# Recognition of YcfA by a nanobody

The surface covered by this nanobody spanned β-strands, one face of a helix and the adjoining loops, mixing exposed valines with basic side chains. It belonged to YcfA, a putative bacterial RNA-binding protein of the HicA-like mRNA interferase family, with a dsRBD-like fold.

Target sequence: MSPKRPTETPKEVIRRLLADGWTERRGKGDHRNFVKPGHGVVTVDTGVREIPIGTLRNIYRVAGWPW

Starting nanobody: QVQLVESGGGLVQAGDSLRLSCAASGRLFSDDVVAWFRQAPGKEREFVAAILWGGGDTYYADSVRGRFTISKDNAKNTVNLRMNSLKSEDTAIYYCAAIKGAAALNVDVEGDYNYWGQGTQVTVSS

Here is the predicted structure of the unmutated complex.
Amino acid sequence: MSPKRPTETPKEVIRRLLADGWTERRGKGDHRNFVKPGHGVVTVDTGVREIPIGTLRNIYRVAGWPW
Amino acid sequence: QVQLVESGGGLVQAGDSLRLSCAASGRLFSDDVVAWFRQAPGKEREFVAAILWGGGDTYYADSVRGRFTISKDNAKNTVNLRMNSLKSEDTAIYYCAAIKGAAALNVDVEGDYNYWGQGTQVTVSS
Repeated sequence: MSPKRPTETPKEVIRRLLADGWTERRGKGDHRNFVKPGHGVVTVDTGVREIPIGTLRNIYRVAGWPW
Repeated sequence: QVQLVESGGGLVQAGDSLRLSCAASGRLFSDDVVAWFRQAPGKEREFVAAILWGGGDTYYADSVRGRFTISKDNAKNTVNLRMNSLKSEDTAIYYCAAIKGAAALNVDVEGDYNYWGQGTQVTVSS
């Protein structure tokens, strides 16, 4: 019954967002905001070692990435 | 915890302009998104416009792009919708909505918004 998917770090997700054409906007503290025309807003909490799996799945949904 | 109160609705003629205001009674942070949705009689509520509080990025439904402008006023803690060149199909109840604390948001999906105002009626007559 183990999860099918490993977690990812904030650095890994940010790198992929930037490579996929997302642009950073003003954030707050450890929270960095990313936007892309036609998609939405993704906020990455850089204060965590790994992004919680539910948050990660939501980021994939908004970014349009296959889960 | 934020409460949203819309104002500025009314009866106008086609071609007129109208300005809606959404007053927030709680702190808005850079991660927050504030949006306007509208619901015409007999239709589902639809996305109109949204603004990212921290960066100021704006988003518009295709039906209003070029005619409506969403903006924010940090000092007044308000979000405004300036509606120009109004048409009869813009007749609707306009709702202010906000999401706080979400890590990711499709700005045009109403189900992602946690806070809603009571709505303000806009009626455009010919």

Binding was never measured; every structure and outcome here came from a structure prediction model. Each step mutated the incumbent, the best design so far, and was compared with it. Mutations always refer to the binder, and numbering runs sequentially along each chain instead of following an antibody scheme.

## 1. G55→R

G55, in CDR2, grazed the target's R25 and R26. With arginine there, predicted affinity decreased, and the complex could not be modelled with confidence. A bulky cation was probably unwelcome beside two others.

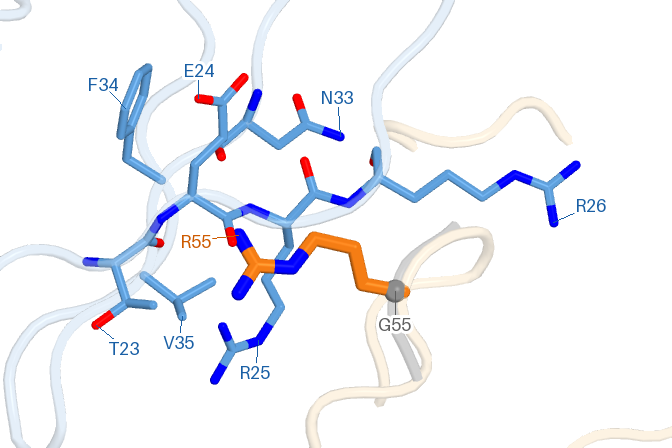
G55→R overlaid on the incumbent's pose near target R25 and R26, with the old residue gray, the new orange and the target blue. Dashes in these pictures mark polar contacts in a single prediction; the text goes by what most predictions agree on, which may be fewer bonds.

## 2. A104→L

A104, in CDR3, nestled against N58, I59 and V62 of the target's helix. Leucine decreased predicted affinity and left the binding mode uncertain. The site may have had room for little more than a methyl group.

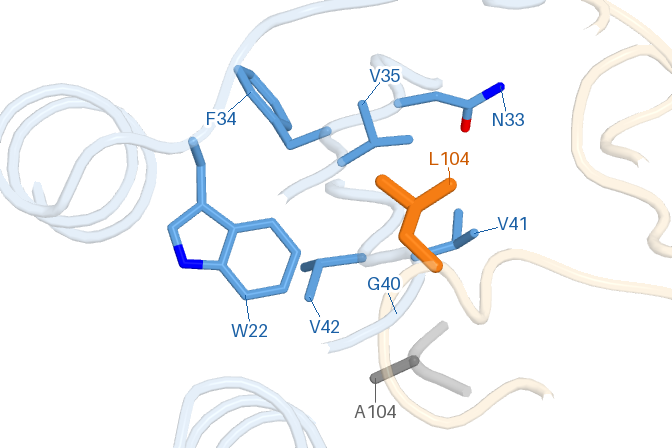
A104→L overlaid on the incumbent's pose, with target F34, V41 and V42.

## 3. F29→T and A104→D

F29, in CDR1, rested against the target's K28, and A104 against the helix. Predicted affinity decreased, with no reliable arrangement of the chains. Burying a carboxylate beside the target's I59 and V62 would plausibly be costly, though threonine may have contributed.

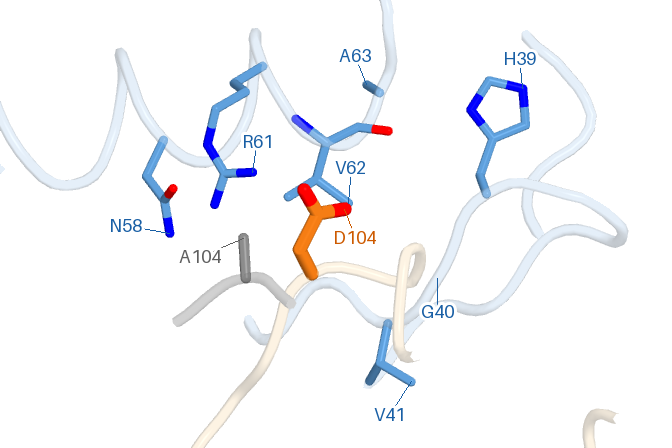
A104→D overlaid on the incumbent's pose, with target N58, R61 and V62.

## 4. Y59→T

Y59, in CDR2, lightly brushed the target's V35, G40 and V41. The mutation decreased predicted affinity and gave no dependable complex. Such faint contacts hardly explained the loss; the ring may also have supported the binder's own loops.

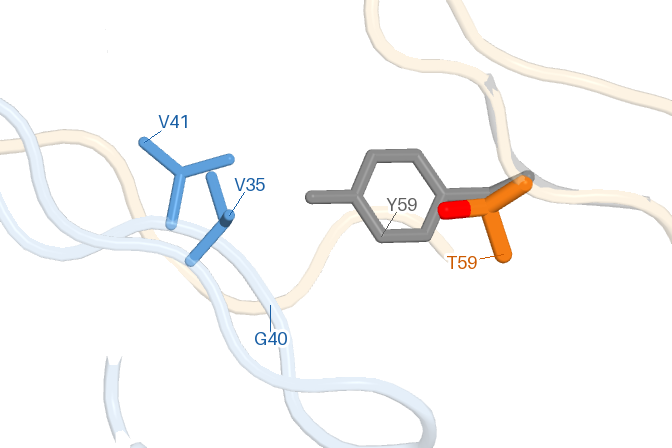
Y59→T overlaid on the incumbent's pose, with target V35, G40 and V41.

## 5. F29→Y and V33→D

F29 lay against the target's K28, while V33, also in CDR1, just reached the target's V41. A decrease in predicted affinity followed, and the nanobody's placement became doubtful. A charge beside that valine was the likelier cause, but neither mutation was tested alone.

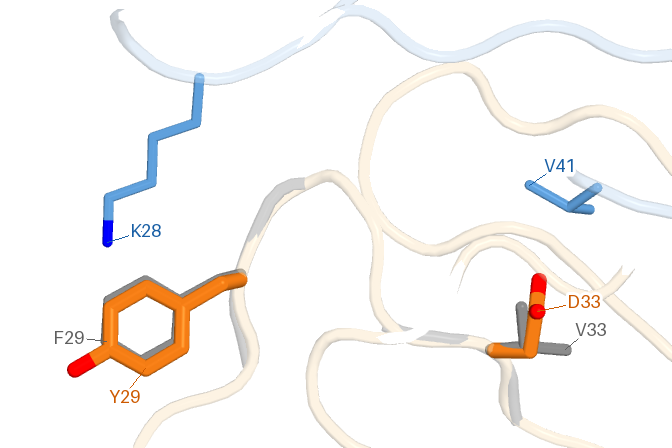
F29→Y and V33→D overlaid on the incumbent's pose, with target K28 and V41.

## 6. F29→I and D112→W

F29 contacted the target's K28, and D112, in CDR3, formed a salt bridge with R61 on the target's helix. Together the mutations decreased predicted affinity, leaving no trustworthy structure. Tryptophan could not supply the negative charge, a possible reason, although isoleucine's share was unknown.

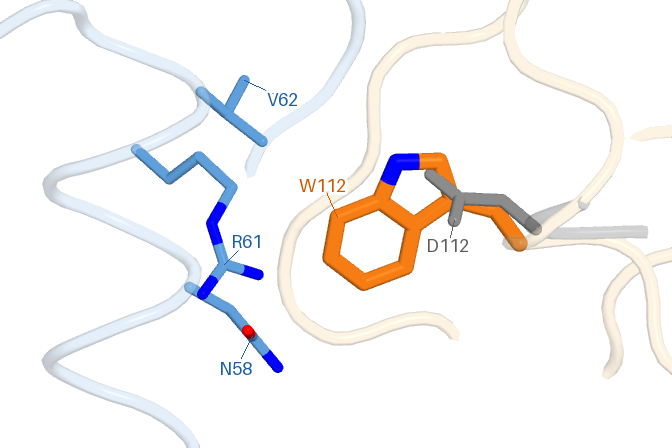
D112→W with target N58, R61 and V62.

## 7. G54→D and D57→Q

In CDR2, G54 skimmed the target's R26, while D57 touched the target's V35 and made a salt bridge with its R25. Predicted affinity decreased, and the model settled on no clear orientation. Neutralizing D57 probably forfeited an attraction that the aspartate at 54 did not replace.

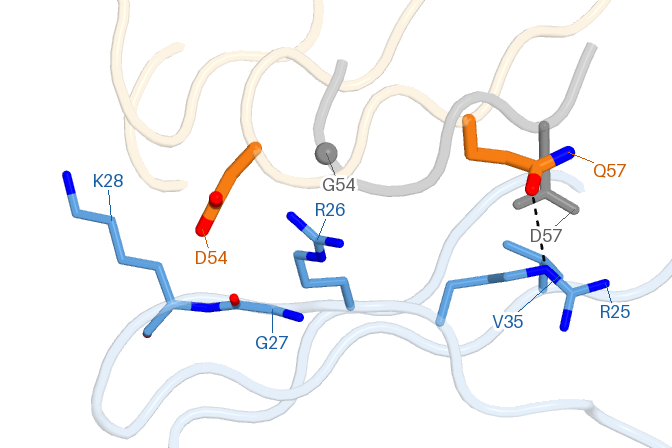
G54→D and D57→Q with target R25, R26 and V35.

## 8. L52→T

L52, in CDR2, leaned on the target's V41. Threonine brought a decrease in predicted affinity and an unresolved interface. Shorter and more polar, it presumably covered the valine less well.

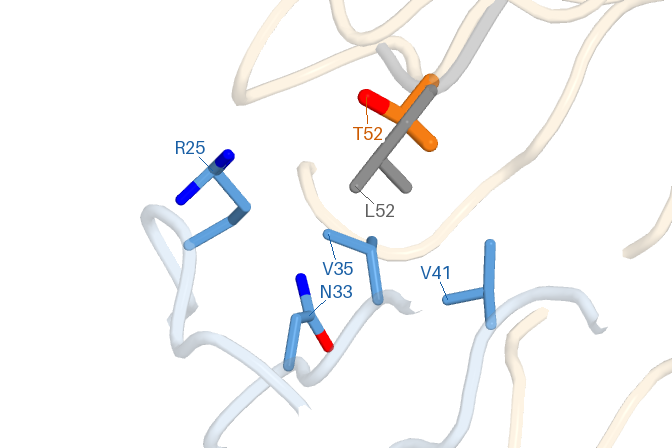
L52→T overlaid on the incumbent's pose, with target V35 and V41.

## 9. F29→S

This step changed only F29, the neighbor of the target's K28. Predicted affinity was essentially unchanged, and the starting design remained the incumbent. Serine kept only a glancing contact with the lysine, while the binder's A102 gained a backbone hydrogen bond to the target's T43. The aromatic ring appeared dispensable.

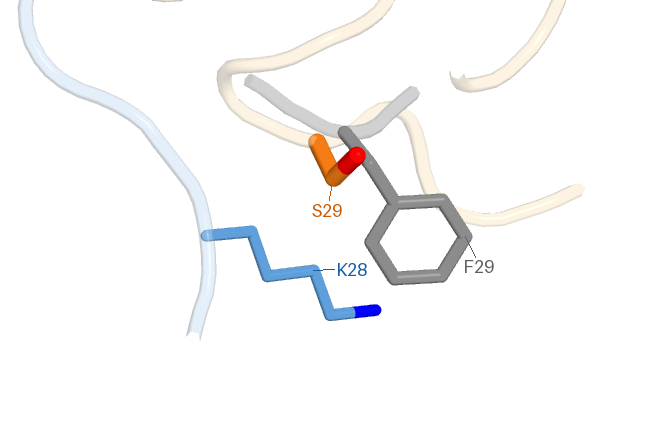
F29→S with target K28.

## 10. V33→Y and Y59→M

Both original residues made marginal contact with the target's V41, and Y59 also with its V35 and G40. The pair decreased predicted affinity and yielded no credible docking. The contacts offered little explanation, though tyrosine at 33 may have been too large.

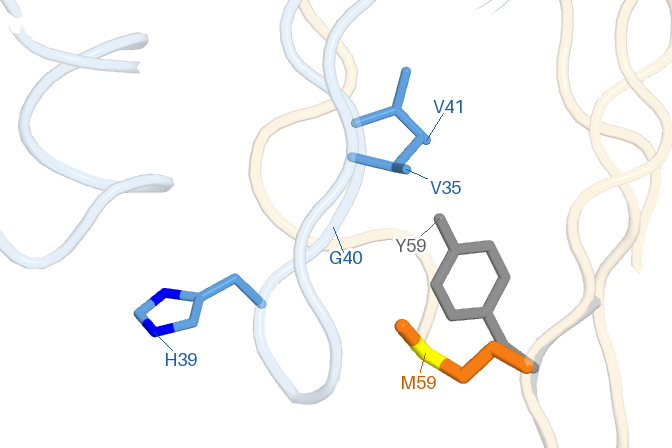
Y59→M overlaid on the incumbent's pose, with target V35, G40 and V41.

## 11. L105→M

L105, in CDR3, shared a main-chain hydrogen bond with the target's V41. Methionine left predicted affinity about level and was not retained. It preserved the bond and added contact with the valine, but the binder lost F29's contact with target K28 and S30's hydrogen bond to target G27. Gains and losses may have cancelled.

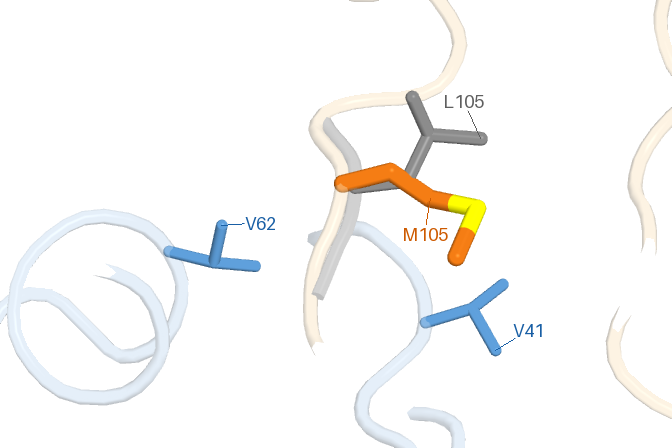
L105→M with target V41 and V62.

## 12. D31→E

D31, in CDR1, was hydrogen-bonded to the target's H31 and N33. Lengthening it by one methylene decreased predicted affinity, and the resulting structure was too uncertain to interpret. In this setting, the carboxylate may have overshot its partners without finding another.

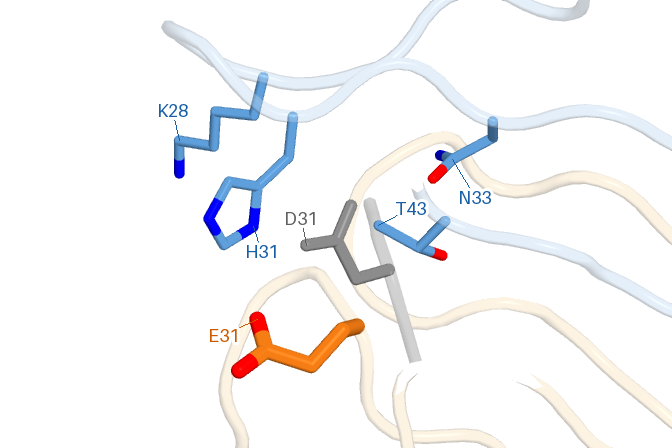
D31→E with target K28, H31 and N33.

## 13. F29→S and N106→I

F29 adjoined the target's K28, and N106, in CDR3, lay against the target's V62. Predicted affinity decreased, with no well-defined complex. Because F29→S alone had been neutral, suspicion fell on isoleucine, whose branched side chain may have suited the loop poorly.

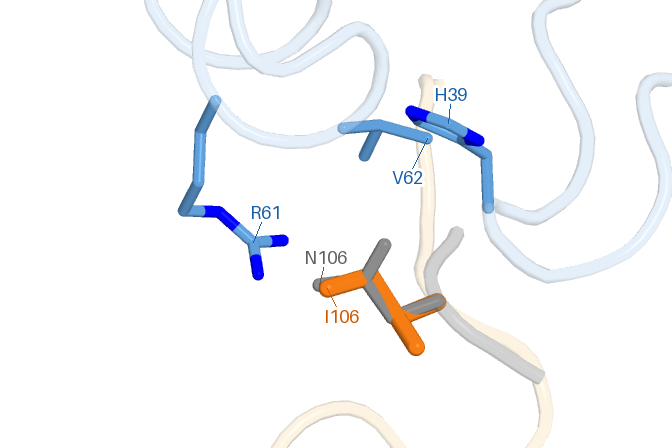
N106→I with target H39, R61 and V62.

## 14. G54→D and A103→G

G54 had slight contact with the target's R26, and A103, in CDR3, was hydrogen-bonded backbone to backbone with the target's T43. Predicted affinity increased, making this double mutant the incumbent.

G103 kept the hydrogen bond, D54 met the target's G27, and L105 now pressed against the target's V41. The binder lost F29's contact with target K28 and S30's contacts with target G27. Aspartate may have suited the basic loop, and glycine may have let CDR3 settle against the strand, but the credit could not be divided.

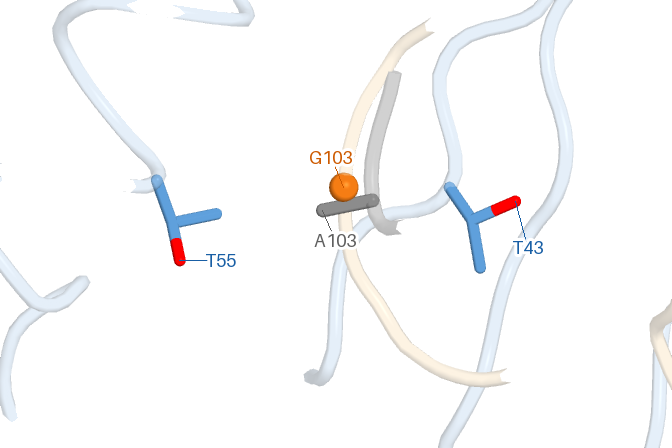
A103→G with target T43 and T55.

## 15. L105→G and D112→N

L105 engaged the target's V41 through both a backbone hydrogen bond and close contact, while D112 paired with the target's R61. Predicted affinity decreased sharply, and no convincing complex emerged. A hydrophobic side chain and a charge had vanished together, and either could have been responsible.

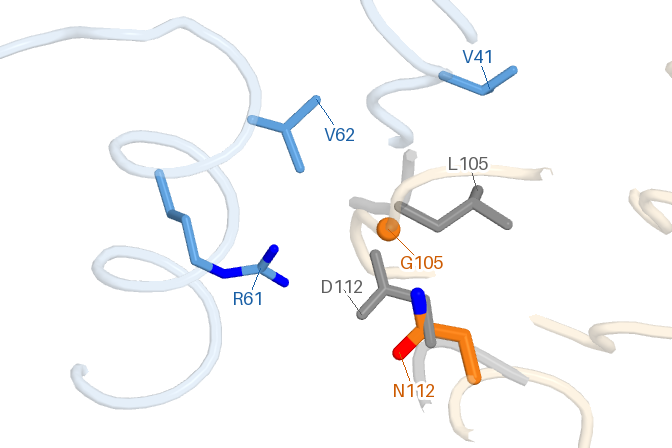
L105→G and D112→N with target V41, R61 and V62.

## 16. D112→V

Here D112, the partner of the target's R61, was mutated alone. The decrease in predicted affinity was large, and the binder's position was indeterminate. This isolated the importance of position 112 and, in agreement with the tryptophan and asparagine variants, suggested that its charge mattered.

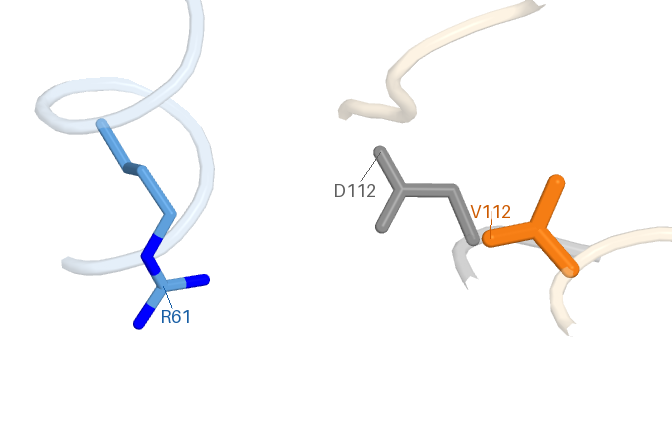
D112→V with target R61.

## 17. A102→H and G103→N

A102, in CDR3, sat at the fringe of the target's H31, T43, D45 and T55, and G103 was bonded to the backbone of target T43. Enlarging both decreased predicted affinity and left the interface ambiguous. One or both side chains probably crowded the loop where it ran close to the strand.

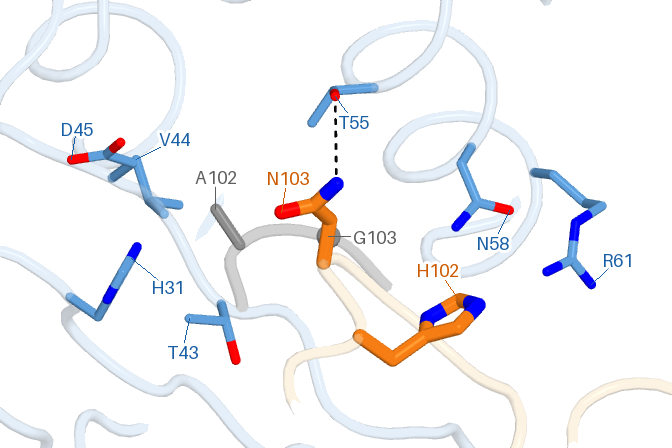
A102→H and G103→N with target H31, T43, D45 and T55.

## 18. D31→E

In the incumbent carrying D54 and G103, D31 lay against the target's H31 and was hydrogen-bonded to it. Glutamate increased predicted affinity greatly, and this variant became the incumbent.

E31 lay along the target's K28 and formed a salt bridge with it. The binder's W53 gained contacts with target R25, N33 and V35, while its V33 lost contact with target V41. The same mutation had been unfavorable in step 12, so its value depended on context. The mutations of step 14 had perhaps shifted CDR1 enough for the longer side chain to reach the lysine.

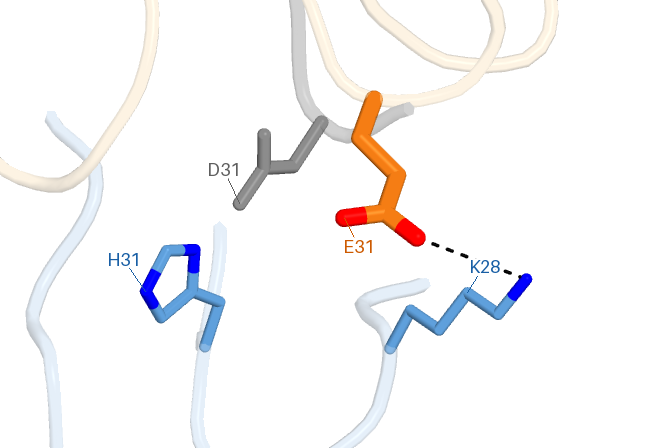
D31→E with target K28 and H31.

## 19. L105→Y

L105 still touched the target's V41 and bonded to its backbone. With tyrosine, predicted affinity decreased steeply. Both local interactions survived, and the binder's F29 and A102 gained contacts with target K28 and H31, respectively. However, E31 lost its salt bridge and contact with target K28, and L52 left target V41. The larger ring seemed to have displaced the binder at the expense of interactions elsewhere.

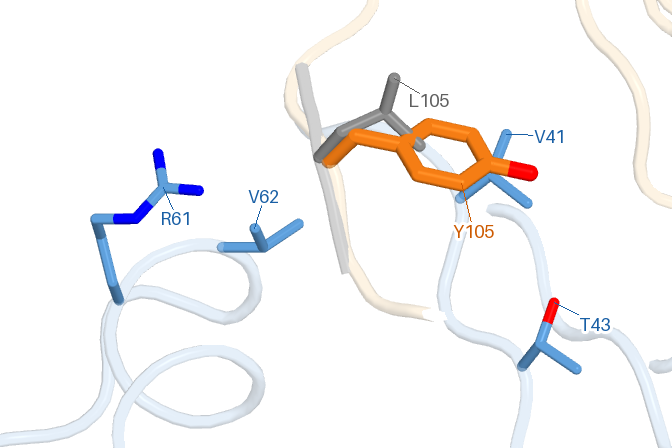
L105→Y with target V41, T43, R61 and V62.

## What the target favored

The best design was that of step 18, carrying D31→E, G54→D and A103→G. Its predicted affinity was far above that of the start, and its interface was modelled with confidence.

Final nanobody: QVQLVESGGGLVQAGDSLRLSCAASGRLFSEDVVAWFRQAPGKEREFVAAILWDGGDTYYADSVRGRFTISKDNAKNTVNLRMNSLKSEDTAIYYCAAIKGAGALNVDVEGDYNYWGQGTQVTVSS

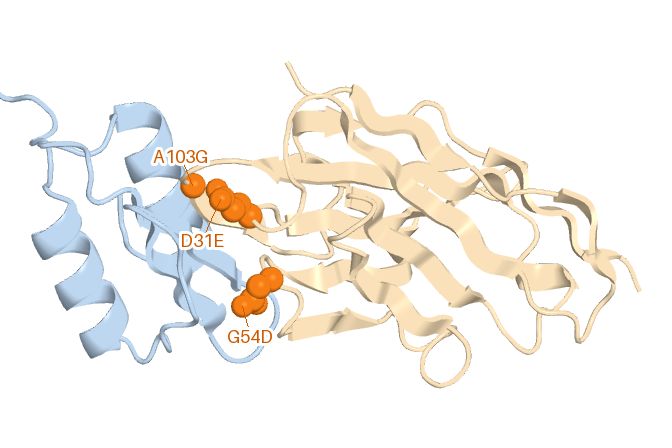
The final complex, with the target pale blue, the binder pale orange and the mutated side chains as orange spheres.

The predictions favored acidic side chains facing the target's basic residues. In the final model, the binder's E31, D54, D57 and D112 paired with target K28, R26, R25 and R61, respectively. Single mutations supported aspartate at 112 and glutamate at 31, the latter only after step 14.

They also favored a compact CDR3, with the backbone of G103, L105 and V107 hydrogen-bonded to target T43, V41 and H39. Small residues suited positions 102 to 104, with A104 fitted against target V42, N58, I59 and V62. Position 105 accepted leucine or methionine. Around target V41, the binder's L52, W53 and L105 supplied hydrophobic cover, while Y59 lay against target H39. The ring of F29 appeared optional.

The predictions disfavored arginine at 55, loss of the acid at 112, bulk at 104, tyrosine at 105 and threonine at 52 or 59. More tentatively, since the evidence came from paired mutations, they argued against changing V33, D57 or N106.